# Mutating an antibody against a Neisseria tetratricopeptide repeat protein

Target, a Neisseria tetratricopeptide repeat protein (possibly one domain): MKAPRYLGLMYLNGEGVAQNAQTAFAYFTQAAAAGDITGQYWLGYCYENGIGTAKDVTQAVQWYQKSAARGDHVSQPAINALNRLGVKAN

Starting antibody Fv, with VH and VL each numbered sequentially: VH: EVQLVESGGGVVQPGRSLRLSCAASGFTFSSYSMHWVRQAPGKGPEWVAVIGREGILTHSADSVKGRFTISRDNSFNTLYLQMNSLGPEDTAVYYCARTKPSRGLRIFQASLDFWGQGTLVTVSS VL: QSVLTQPPSVSGAPGQRVTISCTGSSSNIGDDGYVHWYQQLPGRAPKLLIFDNNKRPSGVPDRFSGSKSGTSASLAITGLQTEDEAYYYCQSADSDTDFGVFGGGTKVTVL

Computed backbone of the complex, before any changes:
């Protein structure tokens, strides 16, 4: 079940609820901890941009690298983020 | 009346950058997620990027490999697409499109209820 | 790049019924996926025709209908008219990345 990622996106964009960056970050953290590859990407996105947390590029890269590790189409957003940041996916 | 007017297209050399704009009117711009969608000659539409209502949520398609950045200015009712490192494969008509409001848990599965008329980007040497 | 497969063309005489298939997989059109349909007249931008599998926006005639079953969706046009000659595209989303995907399109020709 991908519910934590969807709830994170809902609060990030204010869909049917008031937008809340801290709540979004908490749900993405839950998704990422559960091994949701797309959730790991969004958690990295939050760290890179300071959404619901202090901006932390080191943490962003670490979570992007976890998301990128499988190397298939689901990993591609994280691979692209690492490339933009000048960091090897592996 | 909902209107979306794209501008900024043109002919550019490979490796160059281009910035597209989309002027929105006839609706509360800040209440809608927005998309860029492109259509290469003779092909179907291809999703390019999405941006959330406040500009915080952004994402782009694998095909643009982080070279494109979507952004918005809600005070000027304008959507943008910054396109860097352009190649011939990026040649297309670029549309901005409004995301129809949908049930919250499926925001990326929403339909695109209004489209602009597009702006042509041609990448050739 | 399209994981949604549509026939390249279908044709019919005025008044006939035509259907357009959109075939995907459990990763997009499955039980939880929504399918949308767009009509694109020559030289024009796409226009939303059917949303959320089977709903019509205001102003779209009831001769256009959509359905979804398993990993496939279908657009039906009954009472085919000459102005229905256009390209038709389905859209869904990837259930793992959440991002949108389009079909390659079907040209409807009115004989």
């Amino acid at each position: 079940m991908k519910a934590p990622r969807y709830l994170g996106l809902m609060y990030l964009n204010g869909e049917g609820v008031a937008q809340n960056a801290q709540t979004a970050f908490a749900y993405f953290t839950q998704a990422a901890a559960a091994g949701d590859i797309t959730g790991q990407y969004w958690l990295g996105y939050c760290y890179e941009n300071g959404i619901g947390t202090a901006k932390d590029v080191t943490q962003a890269v670490q979570w992007y690298q976890k998301s990128a590790a499988r190397g298939d189409h689901v990993s591609q957003p994280a691979i692209n983020a690492l490339n933009r940041l000048g960091v090897k996916a592996n | 009346e909902v209107q979306l007017v794209e501008s900024g297209g043109g002919v550019v050399q490979p490796g160059r950058s281009l910035r597209l704009s989309c002027a929105a009117s006839g609706f509360t711009f800040s209440s809608y997620s927005m998309h860029w969608v492109r259509q290469a000659p003779g092909k179907g539409p291809e999703w390019v990027a999405v941006i959330g209502r406040e500009g915080i949520l952004t994402h782009s398609a694998d095909s643009v490999k982080g070279r494109f950045t979507i952004s918005r200015d809600n005070s000027f009712n304008t959507l943008y697409l910054q396109m860097n490192s352009l190649g011939p494969e990026d040649t297309a008509v670029y549309y901005c499109a409004r995301t129809k409001p949908s049930r919250g848990l499926r925001i990326f599965q929403a339909s695109l209820d209004f489209w602009g008329q597009g702006t042509l980007v041609t990448v050739s040497s | 790049q399209s994981v949604l497969t549509q026939p390249p063309s279908v044709s019919g005489a005025p008044g006939q019924r035509v259907t357009i298939s959109c075939t995907g997989s459990s990763s997009n059109i499955g039980d939880d996926g929504y399918v949308h349909w767009y009509q694109q007249l020559p030289g024009r931008a796409p226009k939303l025709l059917i949303f959320d599998n089977n709903k019509r926006p205001s102003g779209v005639p009831d001769r256009f209908s959509g359905s979804k079953s398993g990993t496939s969706a279908s657009l039906a046009i009954t009472g085919l008219q000459t102005e229905d000659e256009a390209y038709y595209y389905c859209q869904s989303a990837d259930s793992d990345t959440d991002f949108g995907v389009f079909g390659g399109g079907t040209k409807v020709t009115v004989l």

All structures and outcomes here are computed predictions, untested by experiment.

Round 1. The mutations were VH arginine 53 to glutamine, threonine 58 to serine and glycine 104 to tyrosine, plus VL aspartate 98 to phenylalanine. The arginine and aspartate had formed salt bridges with target Glu15 and Arg5, the threonine had hydrogen-bonded to Tyr45, and the glycine had grazed Met10. Predicted binding was much weaker, with no reliable pose. Removing both bridges was a plausible cause.

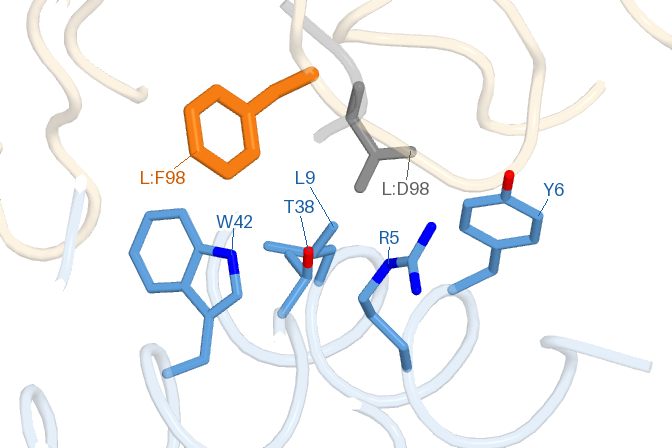
VL aspartate 98 (gray) to phenylalanine (orange), overlaid on the earlier pose near target Arg5 and Tyr6 (blue). Throughout, dashed lines are the polar contacts of just the one model drawn; some don't hold up in repeat predictions, and the text doesn't count them.

Round 2. VH leucine 57 to serine changed a CDR-H2 residue that rested against target Leu12 and Trp42. Predicted affinity decreased sharply. Serine still touched Leu12 and added a hydrogen bond to target Asn13, but lost Trp42, suggesting that a small polar group could not replace leucine's hydrophobic bulk.

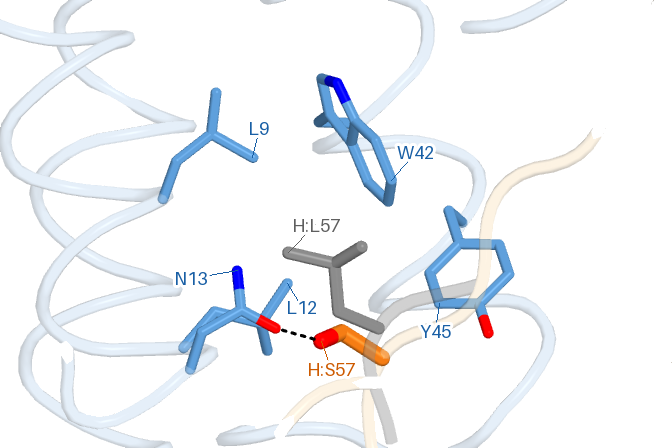
VH leucine 57 to serine, with target Leu12, Asn13 and Trp42.

Round 3. VH glycine 52 to arginine came with VL tyrosine 34, serine 95 and aspartate 96 each to isoleucine. The glycine had brushed target Asn13, and the tyrosine had no stable contact. Both CDR-L3 residues had made backbone hydrogen bonds to target Arg5, with the aspartate also pairing with Lys2. The variant was predicted to bind far worse and could not be placed confidently. Crowding or the lost charge pair may have contributed.

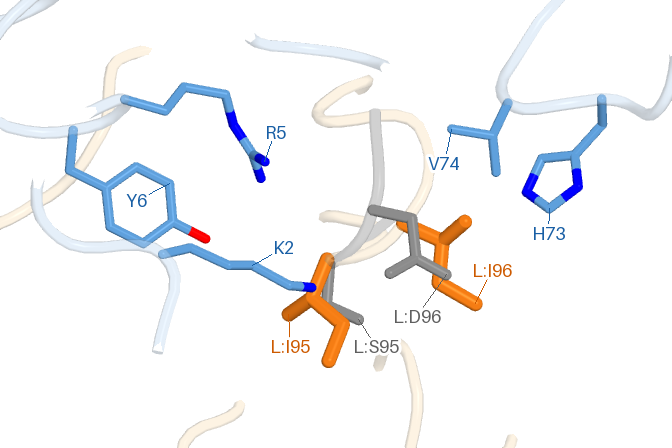
VL serine 95 and aspartate 96 to isoleucine, overlaid on the earlier pose near target Lys2 and Arg5.

Round 4. VL aspartate 94 to glutamine replaced a hydrogen-bond partner of target His73. Predicted binding was weaker. Glutamine found no lasting contact, the pose shifted, and hydrogen bonds from VH Ile56 and Thr58 to target Tyr45 disappeared. That shift may have mattered more than the local loss.

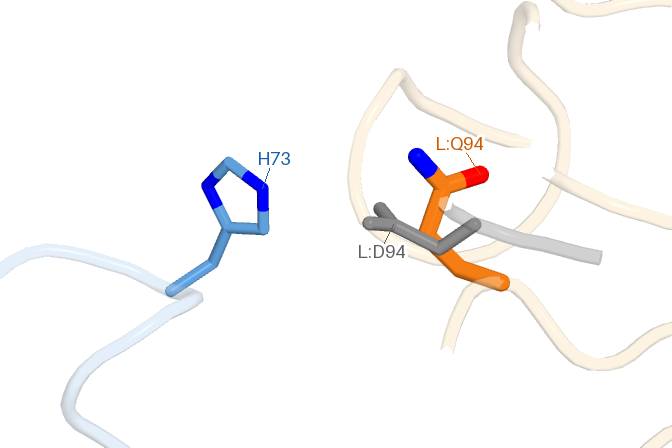
VL aspartate 94 to glutamine, beside target His73.

Round 5. This round combined VH histidine 59 to isoleucine, isoleucine 107 to glutamate and phenylalanine 108 to methionine with VL aspartate 96 to glutamate. On the target, the histidine had touched Tyr41, Trp42 and Pro77, both CDR-H3 residues Leu9, and the aspartate Lys2. The set was predicted to be very damaging. These positions lost Tyr41, Pro77, Leu9 and the Lys2 salt bridge, probably outweighing a new hydrogen bond from VH Glu107 to target Asn13.

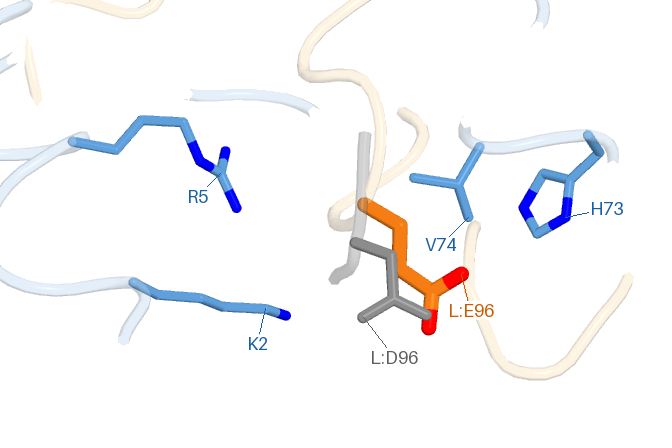
VL aspartate 96 to glutamate, with target Lys2, Arg5 and Val74.

Round 6. VH phenylalanine 108 to tyrosine added a hydroxyl to a ring lying against target Leu9 and Trp42. Predicted affinity decreased. Tyrosine lost Leu9 and only skimmed Trp42, perhaps because its hydroxyl fitted poorly on that nonpolar surface.

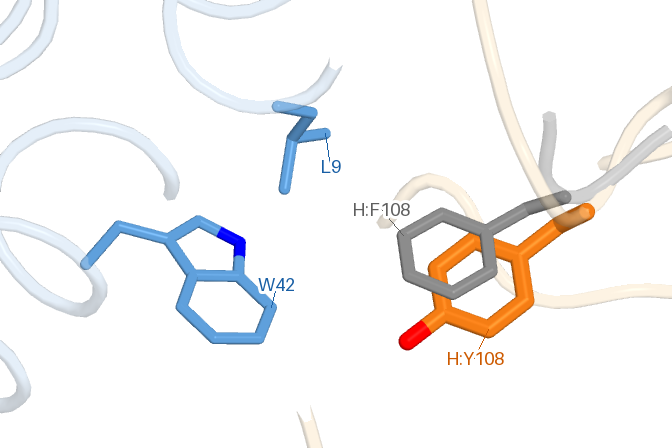
VH phenylalanine 108 to tyrosine, with target Leu9 and Trp42.

Round 7. VH threonine 99 to histidine altered a CDR-H3 position with no consistent target contact. Predicted binding was much stronger, and this variant replaced the starting design as the baseline. Histidine hydrogen-bonded to target Glu15, which lost its salt bridge to VH Arg53, while VH Leu105 and Arg106 gained packing against target Met10 and Tyr6. The larger side chain may have helped by repositioning the loop.

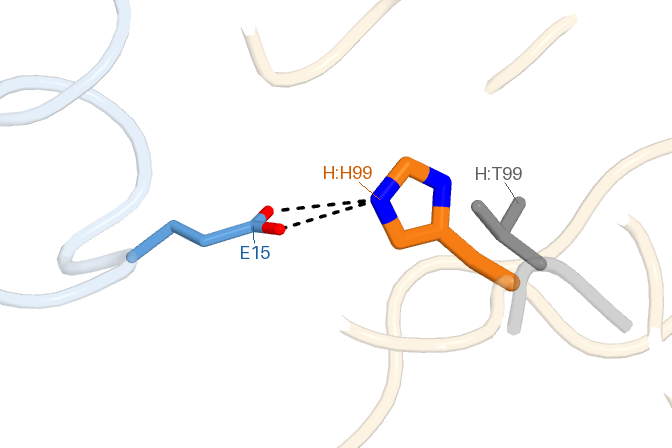
VH threonine 99 to histidine, beside target Glu15.

Round 8. VH proline 101 to arginine and arginine 106 to leucine accompanied VL glycine 33 to asparagine and glycine 100 to methionine. The proline had grazed target Glu15, the arginine had leaned on Tyr6, and neither glycine had a steady contact. Predicted affinity increased, so all four joined the baseline. Of these, only VH Leu106 engaged the target, covering Tyr6, Leu9 and Met10. Leucine plausibly suited this hydrophobic patch, though its contribution was not isolated. Target Glu15 also traded its bond with VH His99 for the earlier bridge to VH Arg53.

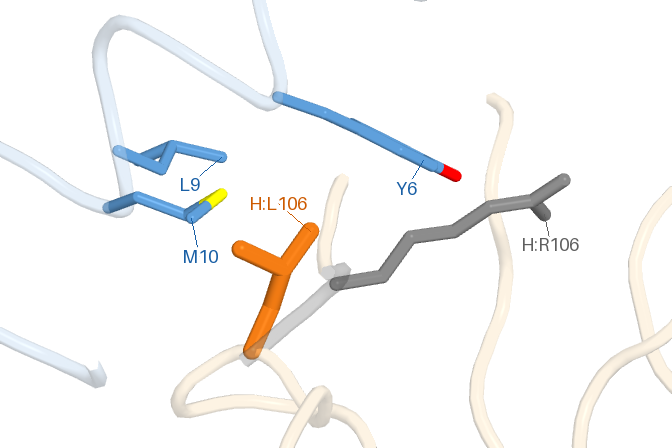
VH arginine 106 to leucine, with target Tyr6, Leu9 and Met10.

Round 9. VH glutamate 54 to leucine changed a residue that scarcely reached target Gln19. It was predicted to be tolerated, without gain, and the baseline stayed. Leucine packed against Gln19, but losing the VH Arg53 salt bridge may have offset this.

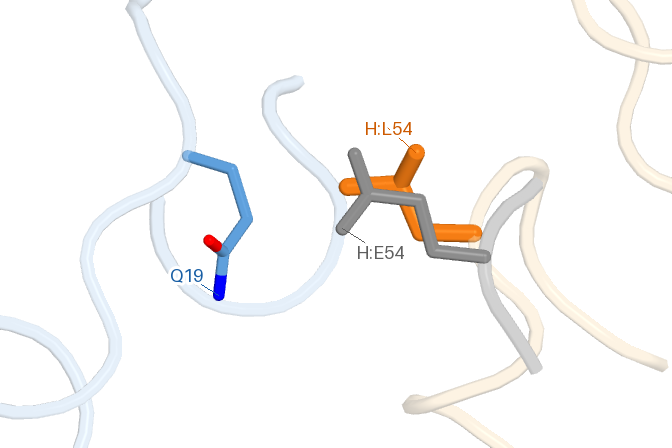
VH glutamate 54 to leucine, beside target Gln19.

Round 10. VH glutamine 109 to tyrosine replaced a residue in faint contact with target Tyr6. Predicted binding was essentially unchanged, and the mutation was dropped. Tyrosine made no persistent contact, suggesting a peripheral position.

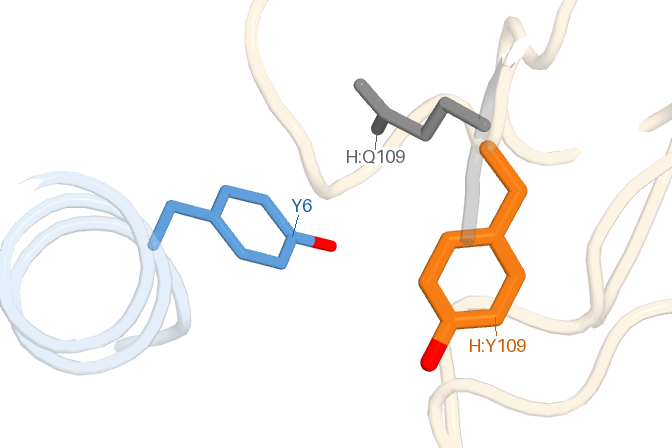
VH glutamine 109 to tyrosine, near target Tyr6.

Round 11. VH glycine 52 to valine and arginine 53 to asparagine were paired with VL aspartate 94 to asparagine and aspartate 98 to glycine. The VH pair had faced target Asn13 through Glu15, while VL Asp94 had bonded to target His73, and VL Asp98 to Arg5 and Trp42. Predicted affinity decreased steeply. No dependable pose emerged, but the two salt bridges removed in round 1 were again suspects.

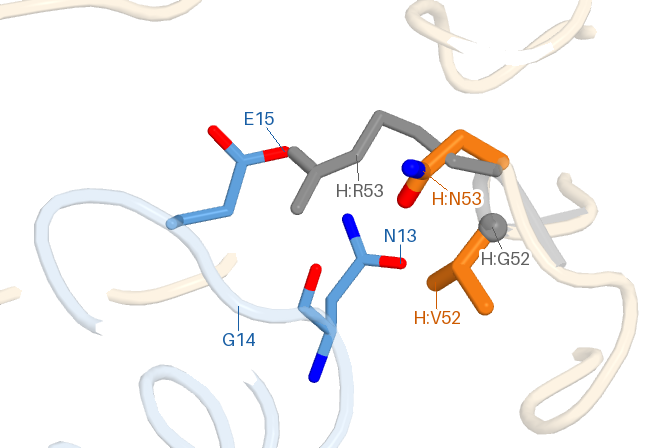
VH glycine 52 to valine and arginine 53 to asparagine, overlaid on the earlier pose near target Asn13 through Glu15.

Round 12. Next came VH glycine 52 to asparagine and isoleucine 56 to valine, with VL aspartate 94 to tyrosine and aspartate 98 to arginine. Their target contacts had included Asn13, Ile51, His73 and Arg5, respectively. This design was predicted to bind much worse, and its pose was uncertain. An arginine facing target Arg5 could have turned attraction into repulsion.

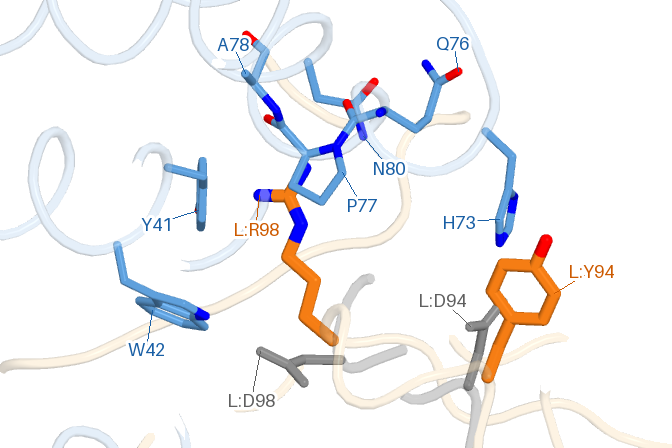
VL aspartate 94 to tyrosine and aspartate 98 to arginine, overlaid on the earlier pose near target Trp42 and His73.

Round 13. VH histidine 59 to isoleucine, now alone, removed a ring nestled against target Tyr41, Trp42 and Pro77. Predicted binding was far weaker. Isoleucine kept only Trp42, and nearby VH Arg53 and Ile56 lost polar contacts. A branched side chain apparently fitted this aromatic surface less well than flat histidine.

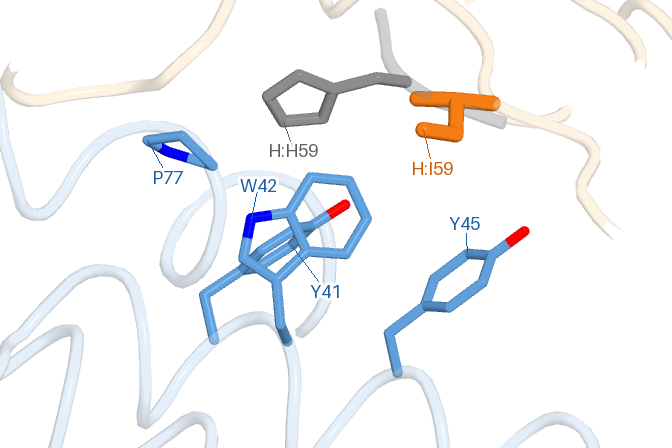
VH histidine 59 to isoleucine, with target Tyr41, Trp42 and Pro77.

Round 14. VH serine 33 to alanine and histidine 99 to threonine joined VL aspartate 94 to isoleucine and phenylalanine 99 to serine. In that order, the old residues had bonded to target Asn13, brushed Glu15, bonded to His73, and covered Gln76 and Pro77. Predicted affinity held about level, and the baseline was retained. Those contacts faded, but others may have compensated, including a bond from VL Asp96 to target His73. The contacts did not clearly explain why undoing round 7 was tolerated here.

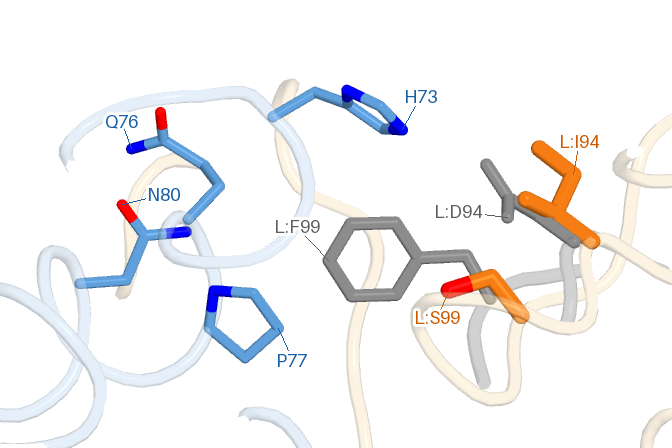
VL aspartate 94 to isoleucine and phenylalanine 99 to serine, with target His73, Gln76 and Pro77.

Round 15. The mutations, all in VH, were serine 33 to asparagine, glutamate 54 to threonine, leucine 106 to methionine and glutamine 109 to leucine. The serine had bonded to target Asn13 and the leucine had covered Tyr6, Leu9 and Met10; the others had made only glancing contacts. The set was predicted to be tolerated, but no better, and was not kept. Asparagine preserved the bond. Methionine held only Tyr6, though VH Leu105 picked up target Met10, possibly compensating.

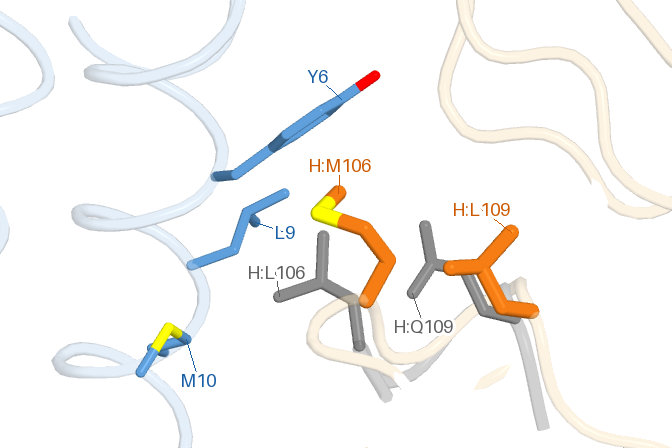
VH leucine 106 to methionine and glutamine 109 to leucine, with target Tyr6, Leu9 and Met10.

Round 16. Another VH set comprised leucine 57 to phenylalanine, histidine 59 to tyrosine, leucine 106 to aspartate and glutamine 109 to valine. The first two had packed against target Trp42, the third had covered the Tyr6 patch, and the fourth had skimmed it. Predicted binding was much weaker. VH Tyr59 kept aromatic contacts, but VH Phe57 lost Trp42 and VH Asp106 largely left the patch. A charge facing hydrophobic residues was likely part of the cost.

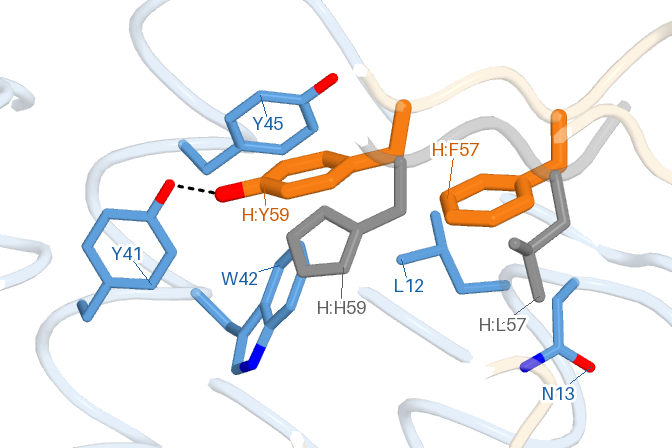
VH leucine 57 to phenylalanine and histidine 59 to tyrosine near target Leu12, Tyr41 and Trp42, with the old binder overlaid on the new pose.

The best design was the round 8 baseline, predicted to bind far better than the start. It carried VH His99, Arg101 and Leu106, with VL Asn33 and Met100.

Final sequence: VH: EVQLVESGGGVVQPGRSLRLSCAASGFTFSSYSMHWVRQAPGKGPEWVAVIGREGILTHSADSVKGRFTISRDNSFNTLYLQMNSLGPEDTAVYYCARHKRSRGLLIFQASLDFWGQGTLVTVSS VL: QSVLTQPPSVSGAPGQRVTISCTGSSSNIGDDNYVHWYQQLPGRAPKLLIFDNNKRPSGVPDRFSGSKSGTSASLAITGLQTEDEAYYYCQSADSDTDFMVFGGGTKVTVL

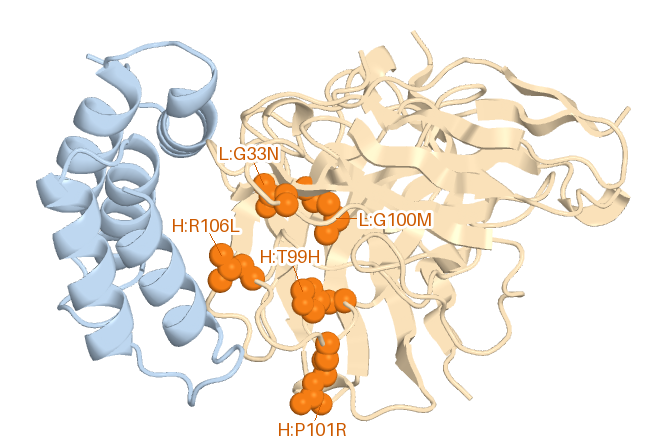
The final complex, with the target pale blue, the binder pale orange and mutated side chains as orange spheres.

Overall, the predictions favored hydrophobic packing flanked by complementary charges. In CDR-H2, that meant leucine at VH 57 and histidine at VH 59 around target Trp42, with VH Ile56 and Thr58 hydrogen-bonding to target Tyr45. In CDR-H3, it meant leucine or perhaps methionine at VH 106 and phenylalanine at VH 108, over the patch around target Tyr6 and Leu9. Histidine at VH 99 was predicted to be advantageous, depending on context. VH Arg53 and VL Asp98 matched target Glu15 and Arg5, although neither was mutated alone.

The predictions allowed variation at VH 33, 54 and 109. They disfavored added polarity at the hydrophobic contacts, isoleucine at VH 59, and combinations that enlarged VH Gly52 or removed the charges facing target Glu15 and Arg5.